# Tuning a helical minibinder against a bacterial DUF1499 protein

The target is a bacterial DUF1499 domain-containing protein, possibly just one domain of it.

Target sequence: MIFAGKRPNSLGVRDGKLASCPKSPNCVSSQSTDAVHKITPLTYTSTPEQALADIKSVIQSLPRTKIITESNDYLYAEFKSALMGFVDDVEFYVDRNANVIHVRSASRLGQSDLGVNRQRVETIRTKLNEIQQNRR

Starting minibinder, 64 residues: QSEAEKRAERLEMIHALNVDIQKMKDVIKANEIEGSKKAKKMVKITKGFLPMFQKMLKKTKAQL

Here is the predicted structure of the unmutated complex.
Amino acid sequence: MIFAGKRPNSLGVRDGKLASCPKSPNCVSSQSTDAVHKITPLTYTSTPEQALADIKSVIQSLPRTKIITESNDYLYAEFKSALMGFVDDVEFYVDRNANVIHVRSASRLGQSDLGVNRQRVETIRTKLNEIQQNRR
Amino acid sequence: QSEAEKRAERLEMIHALNVDIQKMKDVIKANEIEGSKKAKKMVKITKGFLPMFQKMLKKTKAQL
Repeated sequence: MIFAGKRPNSLGVRDGKLASCPKSPNCVSSQSTDAVHKITPLTYTSTPEQALADIKSVIQSLPRTKIITESNDYLYAEFKSALMGFVDDVEFYVDRNANVIHVRSASRLGQSDLGVNRQRVETIRTKLNEIQQNRR
Repeated sequence: QSEAEKRAERLEMIHALNVDIQKMKDVIKANEIEGSKKAKKMVKITKGFLPMFQKMLKKTKAQL
């Protein structure tokens, strides 16, 4: 809709990396090193394929989400804001060498997100850990 | 629905309102700078919605 913005062309993985964050603080990335944008990558105790499937299940349990791209090592979803339909893009990429899942969560529009992108990733981390603990 | 659950819902709504209100303010500022015909229309539309959500925010805070 009007506030959805355009889906960025920068989505996806190139040479083992998700896109960098822009200068605006409405982006977090586990591959960023600066304090504004950095966030810890996701860890898992299952296979990485099962971890991505669990992340997908977590996303589908959250409101106003849509899975857009899904592969063996990559997952991309859109999250819409409750009121005006602003879109945040959330990506997950399996790094088999480091045994982590890298994550990027970024708003299409605006400057300040009041911590929403960081909070979203931490919510997903918590729910993923719960799913993986309950398997044991 | 418990009183604690109602309060939690109101706090979540306040957060959602604050986020979208801030994003609308950012949209207005960016489009006022751009100044194109399309940007001016976006400013007008966004300015039309903004007071309604600011009023909703004030009302929801008063219910805490």

The site consists mostly of loops. Target Leu83, Met84 and Phe86 form a hydrophobic patch, with Ile2 and Phe3 nearby. Target Ser81, Asp88, Ser107 and exposed loop backbone offer polar partners, while a target helix contributes Val116 and Gln119. The binder lays its first helix across this surface, supported by its second.

All structures and binding changes here come from a model's predictions for each variant, not from measurement. Every swap is made in the binder, on the best design so far, called the working design.

## Aspartate 20 to glutamate, aspartate 26 to asparagine

Binder Asp20 hydrogen-bonds to target Ser81 and the backbone of Leu83 and Met84. Binder Asp26 bonds to the backbone of target Gln111 and Ser112. Introducing glutamate and asparagine is predicted to lower binding sharply. The model cannot place this variant reliably, so contacts cannot say which swap is responsible. The starting design stays.

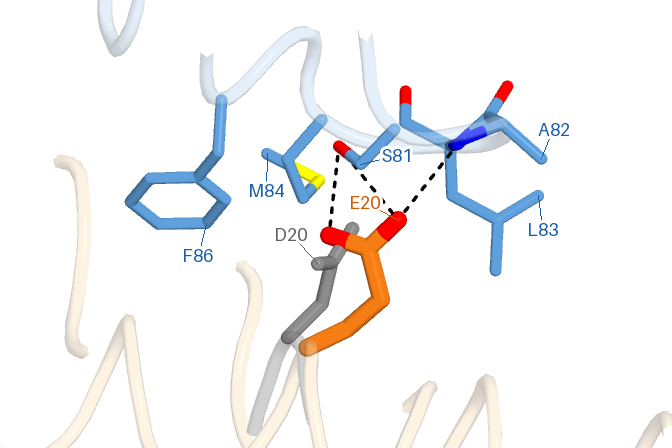
Aspartate 20 to glutamate near target Ser81, Leu83 and Met84, with the old side chain gray, the new one orange and target residues blue. Here and below, any dashes link polar atoms that lie close in one sampled model; the discussion ignores those that don't recur across predictions.

## Lysine 23 to glutamine, phenylalanine 53 to threonine

Binder Lys23 forms a salt bridge with target Asp88, bonds to Ser107 and lies against Phe86. Binder Phe53 covers target Leu83 and Met84. The predicted outcome of these swaps is a complex of about the same stability, and neither is kept.

Gln23 retains only target Phe86, and Thr53 grazes target Met84. Binder Met56 now reaches target Leu83, possibly offsetting some of the loss.

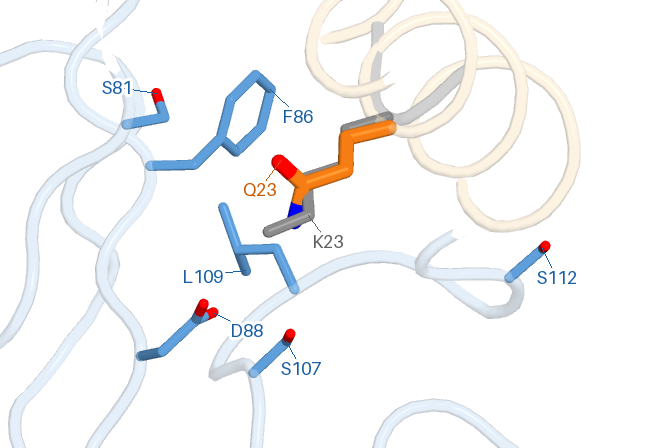
Lysine 23 to glutamine beside target Phe86, Asp88 and Ser107.

## Histidine 15 to phenylalanine

Binder His15, in the first helix, hydrogen-bonds to target Gln119. With phenylalanine in its place, the binder is predicted to outbind the working design, and the swap carries forward.

Phe15 rests against target Val116 and Gln119. Covering nonpolar surface is probably worth more here than a hydrogen bond that competes with water.

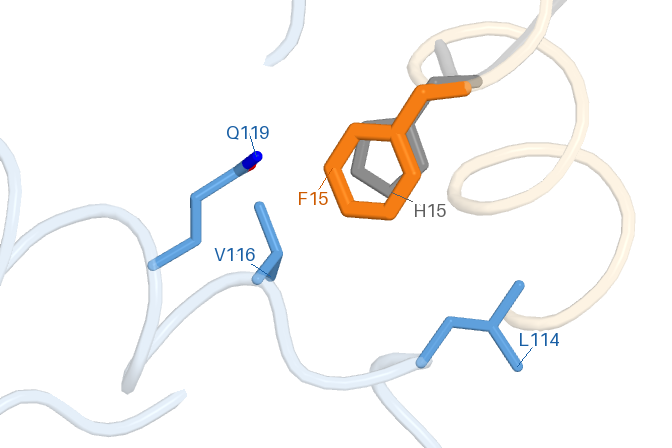
Histidine 15 to phenylalanine beside target Leu114, Val116 and Gln119.

## Phenylalanine 15 to asparagine, aspartate 20 to tyrosine

Binder Phe15 covers the target helix, while binder Asp20 bonds to target Ser81 and the Met84 backbone. Swapping in asparagine and tyrosine is expected to weaken binding greatly, and both are dropped. No dependable bound arrangement emerges. Lost hydrophobic cover and crowding at the loop are both plausible causes.

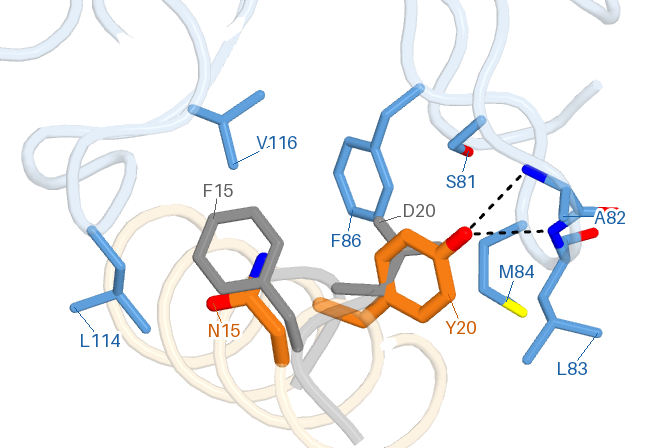
Phenylalanine 15 to asparagine and aspartate 20 to tyrosine, with target Ser81, Met84 and Val116.

## Glutamate 32 to lysine

Binder Glu32, in the first helix, has no lasting contact with the target. What the swap to lysine does, in the model, is leave binding essentially as it was. Lys32 finds no partner either, which likely explains why reversing the charge matters so little. The working design keeps Glu32.

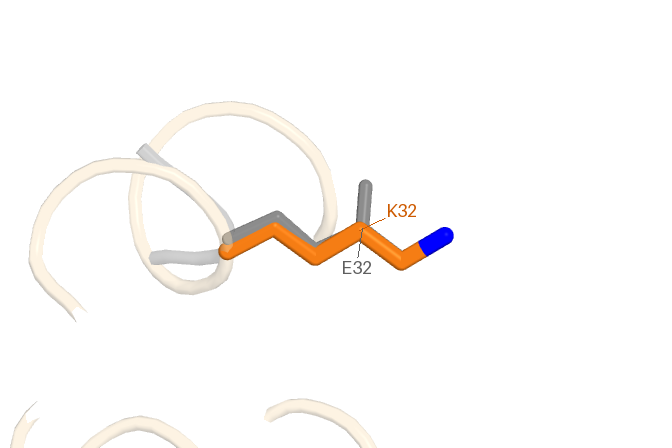
Glutamate 32 to lysine, with no target residue close enough to draw.

## Asparagine 18 to tryptophan, valine 27 to tyrosine

Binder Asn18 brushes target Leu114, and binder Val27 sits against target Phe86 and Leu109. Given these two aromatic swaps, predicted binding drops steeply, and neither is kept.

Trp18 has no steady partner. Tyr27 adds target Phe3, but binder Phe15 loses target Val116 and Gln119, and binder Val19 loses target Leu114. The added bulk may shift the first helix off those contacts.

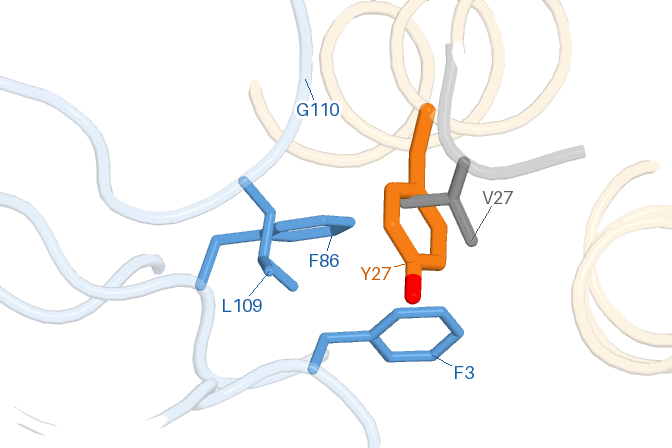
Valine 27 to tyrosine among target Phe3, Phe86 and Leu109.

## Leucine 17 to phenylalanine, aspartate 20 to phenylalanine

Binder Leu17 leans on target Leu83, beside the hydrogen bonds of binder Asp20. Introducing phenylalanine at both positions is predicted to lower binding severely, so the working design stands.

Phe17 makes no lasting contact. Phe20 touches target Ser81 and Leu83, but its ring cannot replace the carboxylate's hydrogen bonds, probably leaving polar groups on the target unsatisfied.

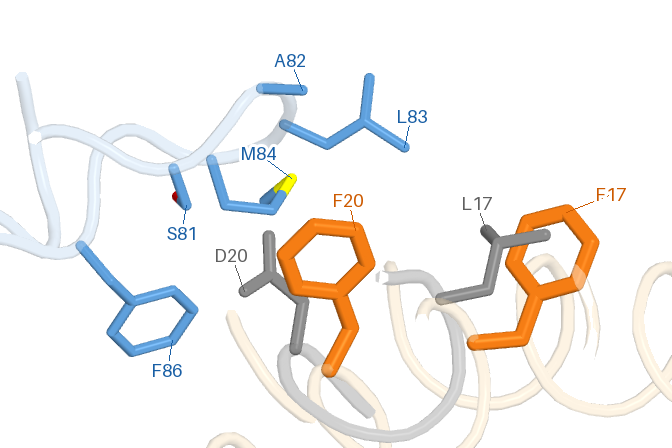
Leucine 17 and aspartate 20 to phenylalanine, near target Ser81, Leu83 and Met84.

## Phenylalanine 15 to leucine, leucine 17 to valine

Both swaps shrink a hydrophobic side chain: binder Phe15 touches target Val116 and Gln119, and binder Leu17 touches target Leu83. The computed outcome is a less stable complex, and the pair is discarded.

Leu15 reaches target Val116 but not Gln119, and Val17 still meets target Leu83. Binder Val27 also loses target Leu109. The smaller side chains probably cover the surface less fully.

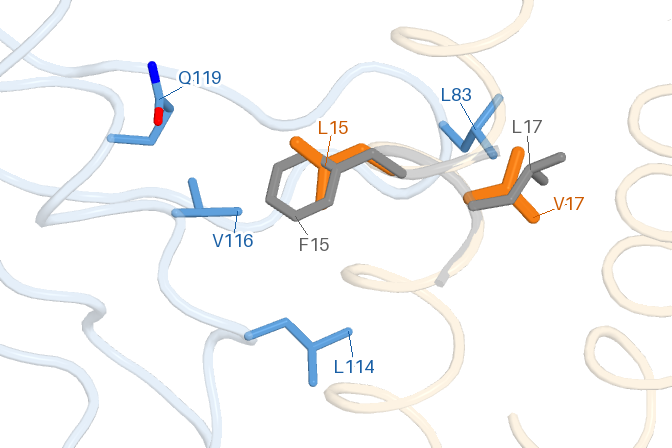
Phenylalanine 15 to leucine and leucine 17 to valine, with target Leu83, Val116 and Gln119.

## Valine 19 to alanine

Binder Val19 nestles against target Leu114 and Val116. As long as alanine replaces it, the binder is predicted to underperform the working design by a wide margin. Val19 stays.

Ala19 scarcely reaches either target residue. Alanine suits helices well, so the penalty from this lone swap likely reflects a gap at the interface.

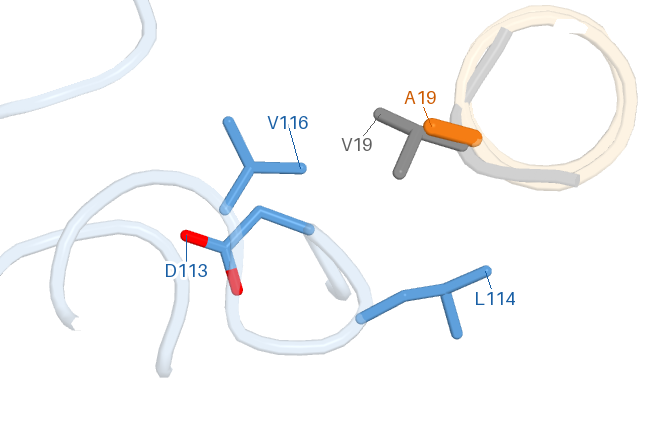
Valine 19 to alanine beside target Asp113, Leu114 and Val116.

## Asparagine 18 to lysine, aspartate 20 to glutamate

Binder Asn18 skims target Leu114. Binder Asp20 bonds to target Ser81 and the Met84 backbone, and touches Phe86. Lysine and glutamate together are expected to improve binding, and both enter the working design.

Lys18 remains peripheral. Glu20 keeps the bond to target Ser81 and engages the backbone of Ala82, Leu83 and Met84, although binder Leu17 loses target Leu83. Glutamate's longer reach plausibly helps, but the swaps are not separated. Its presence here casts suspicion on Asn26 in the first variant.

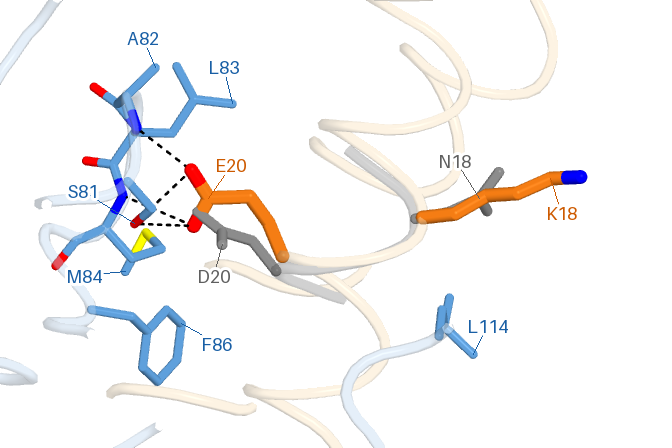
Asparagine 18 to lysine and aspartate 20 to glutamate, with target Ser81 through Met84 and Leu114.

## Glutamate 20 to aspartate, valine 27 to leucine

Binder Glu20 bonds along target Ser81 through Met84, and binder Val27 meets target Phe3, Phe86 and Leu109. What aspartate and leucine do here is reduce predicted binding, so neither is adopted.

Leu27 keeps the same partners, whereas Asp20 gives up the backbone bonds to target Ala82 and Leu83. That points toward the shorter acid without clearing leucine.

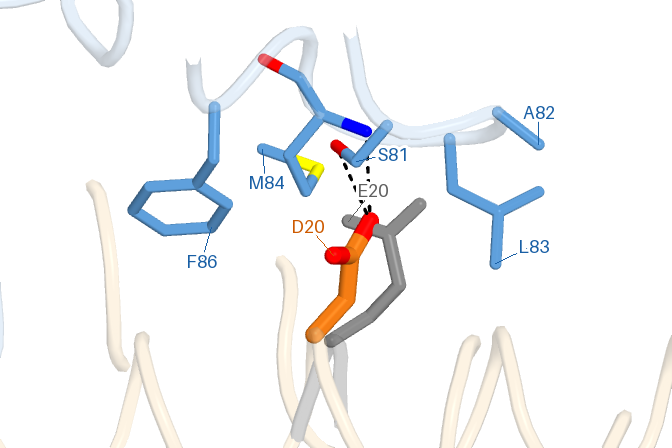
Glutamate 20 to aspartate beside target Ser81, Ala82, Leu83 and Met84.

## Alanine 16 to isoleucine, methionine 56 to arginine

Neither Ala16, in the binder's first helix, nor Met56, in its second, holds a steady target contact. Given isoleucine and arginine, predicted binding rises, and both carry forward.

Ile16 settles against target Ala82 and Leu83, while Arg56 only grazes that leucine. Binder Leu17 regains target Leu83, though some contacts lapse, including binder Val19 with target Val116. New hydrophobic cover from Ile16 seems the likelier contributor, but it is not tested alone.

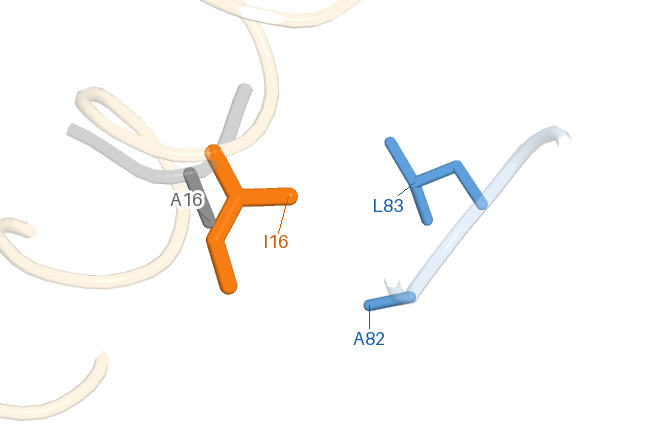
Alanine 16 to isoleucine beside target Ala82 and Leu83.

## Isoleucine 16 to leucine, glutamate 20 to aspartate

Binder Ile16 covers target Ala82 and Leu83, whose backbone bonds to binder Glu20. Introducing leucine and aspartate is predicted to lower binding, and the working design is unchanged.

Leu16 makes only glancing contact, and Asp20 misses the backbone of target Ala82. Both swaps are conservative, suggesting that this loop is sensitive to side-chain shape, reach or both.

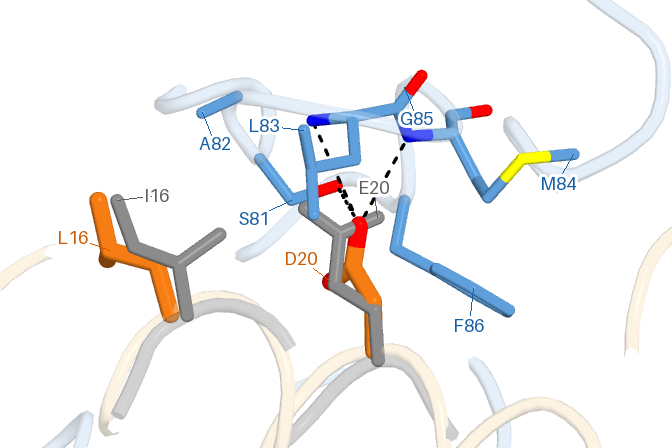
Isoleucine 16 to leucine and glutamate 20 to aspartate, along target Ser81 through Phe86.

## Aspartate 26 to threonine, phenylalanine 53 to tyrosine

Binder Asp26 lies against target Gly110 and bonds to the backbone of Gln111 and Ser112. Binder Phe53 rests on target Leu83 and Met84. The modelled outcome of these swaps is a strongly destabilized complex, and both are rejected.

Tyr53 keeps the same partners, but Thr26 loses the bond to target Ser112. A carboxylate suits backbone amide groups, so its removal could explain both this variant and the earlier Asn26 one. A cost from tyrosine's hydroxyl remains possible.

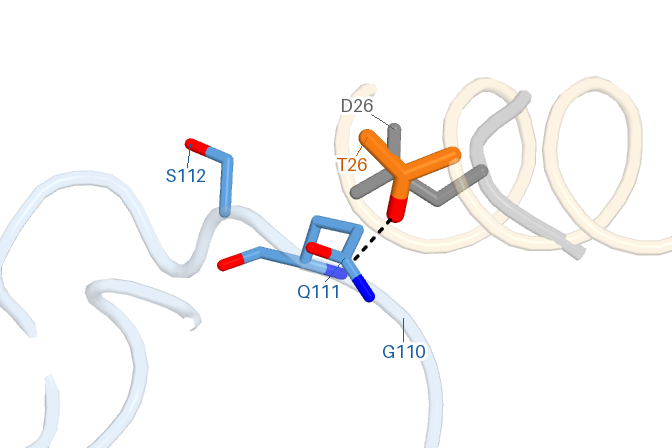
Aspartate 26 to threonine beside target Gly110, Gln111 and Ser112.

## Valine 19 to phenylalanine, threonine 46 to tyrosine

Binder Val19 touches target Leu114, and Thr46, in the binder's second helix, touches target Phe3. With both rings included, the binder is predicted to underperform the working design, which stays.

Phe19 contacts target Asp113 and Val116 instead, and Tyr46 adds target Phe86. Binder Lys23 loses its salt bridge, and binder Gln22 loses target Ser112. The larger side chains may disturb their neighbours' fit.

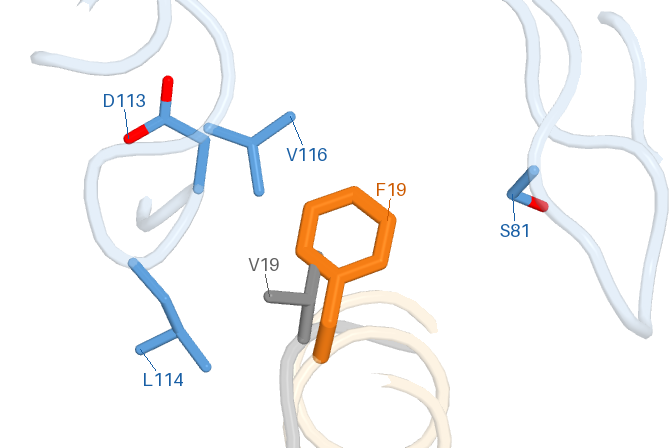
Valine 19 to phenylalanine near target Asp113, Leu114 and Val116.

## Glutamate 20 to tyrosine, methionine 24 to leucine

Binder Glu20 bonds to target Ser81 and the adjoining loop, while binder Met24 lies on target Met84 and Phe86. Swapping in tyrosine and leucine is expected to weaken binding greatly, and neither is retained.

Tyr20 keeps backbone bonds to target Ala82 and Leu83 but no longer bonds to Ser81 or Met84. Leu24 trades target Met84 for Phe3. Binder Ile16 and Leu17 both lose the loop, perhaps pushed away by the ring.

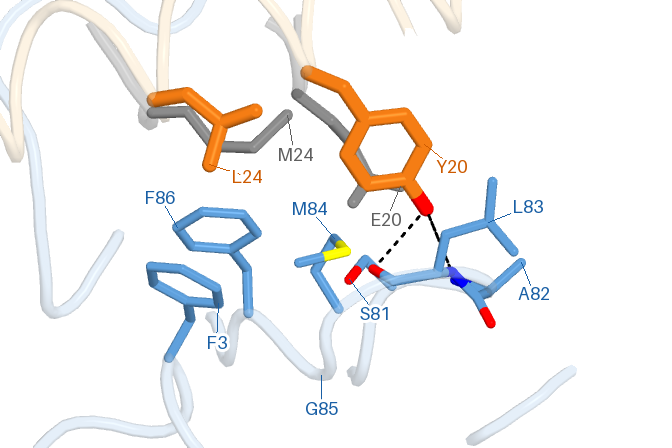
Glutamate 20 to tyrosine and methionine 24 to leucine, with target Phe3, Ser81, Met84 and Phe86.

## Leucine 17 to lysine, glutamate 20 to arginine

Binder Leu17 touches target Leu83, and binder Glu20 bonds along the same loop. Given positive charges at both positions, predicted binding drops, and the swaps are set aside.

Lys17 finds no stable partner, and Arg20 touches target Met84 without the former hydrogen bonds. Binder Ile16 also loses its contacts. Arginine donates hydrogen bonds where this loop probably needs an acceptor.

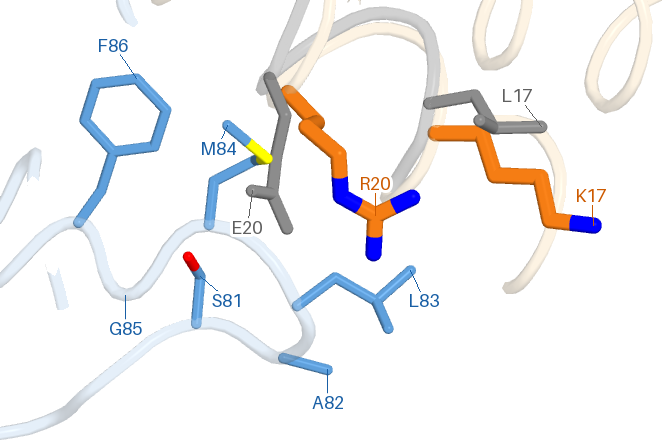
Leucine 17 to lysine and glutamate 20 to arginine, along target Ser81 through Phe86.

## The resulting design

The best design overall combines histidine 15 to phenylalanine, alanine 16 to isoleucine, asparagine 18 to lysine, aspartate 20 to glutamate and methionine 56 to arginine. It is predicted to bind far better than the start, with a confidently modelled interface.

Final sequence: QSEAEKRAERLEMIFILKVEIQKMKDVIKANEIEGSKKAKKMVKITKGFLPMFQKRLKKTKAQL

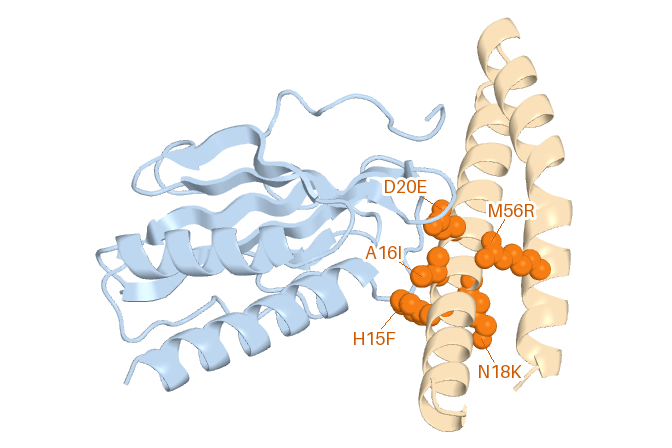
The whole final complex, with the target pale blue, the binder pale orange and side chains that differ from the start as orange spheres.

## What this target wants

The predictions favor a helix that presents acids to the target's loop backbones: glutamate at binder position 20 for target Ser81 through Met84, and aspartate at 26 for target Gln111 and Ser112. Both preferences are inferred from paired swaps.

Around these, they favor closely fitted hydrophobic side chains. Single swaps support binder Phe15 and Val19, facing the region of target Leu114 and Val116. Binder Ile16, Leu17, Met24, Phe49 and Phe53 cover the target patch from Ala82 to Phe86, while binder Val27 meets target Leu109. Binder position 32 tolerates charge reversal, and the Lys23 salt bridge appears dispensable in the one variant that replaces it.

The predictions argue against shrinking binder position 19 or removing the acid at 26. Variants with an aromatic or positive residue at 20, or a large ring at 19 or 27, also fare worse, even where that side chain gains contacts.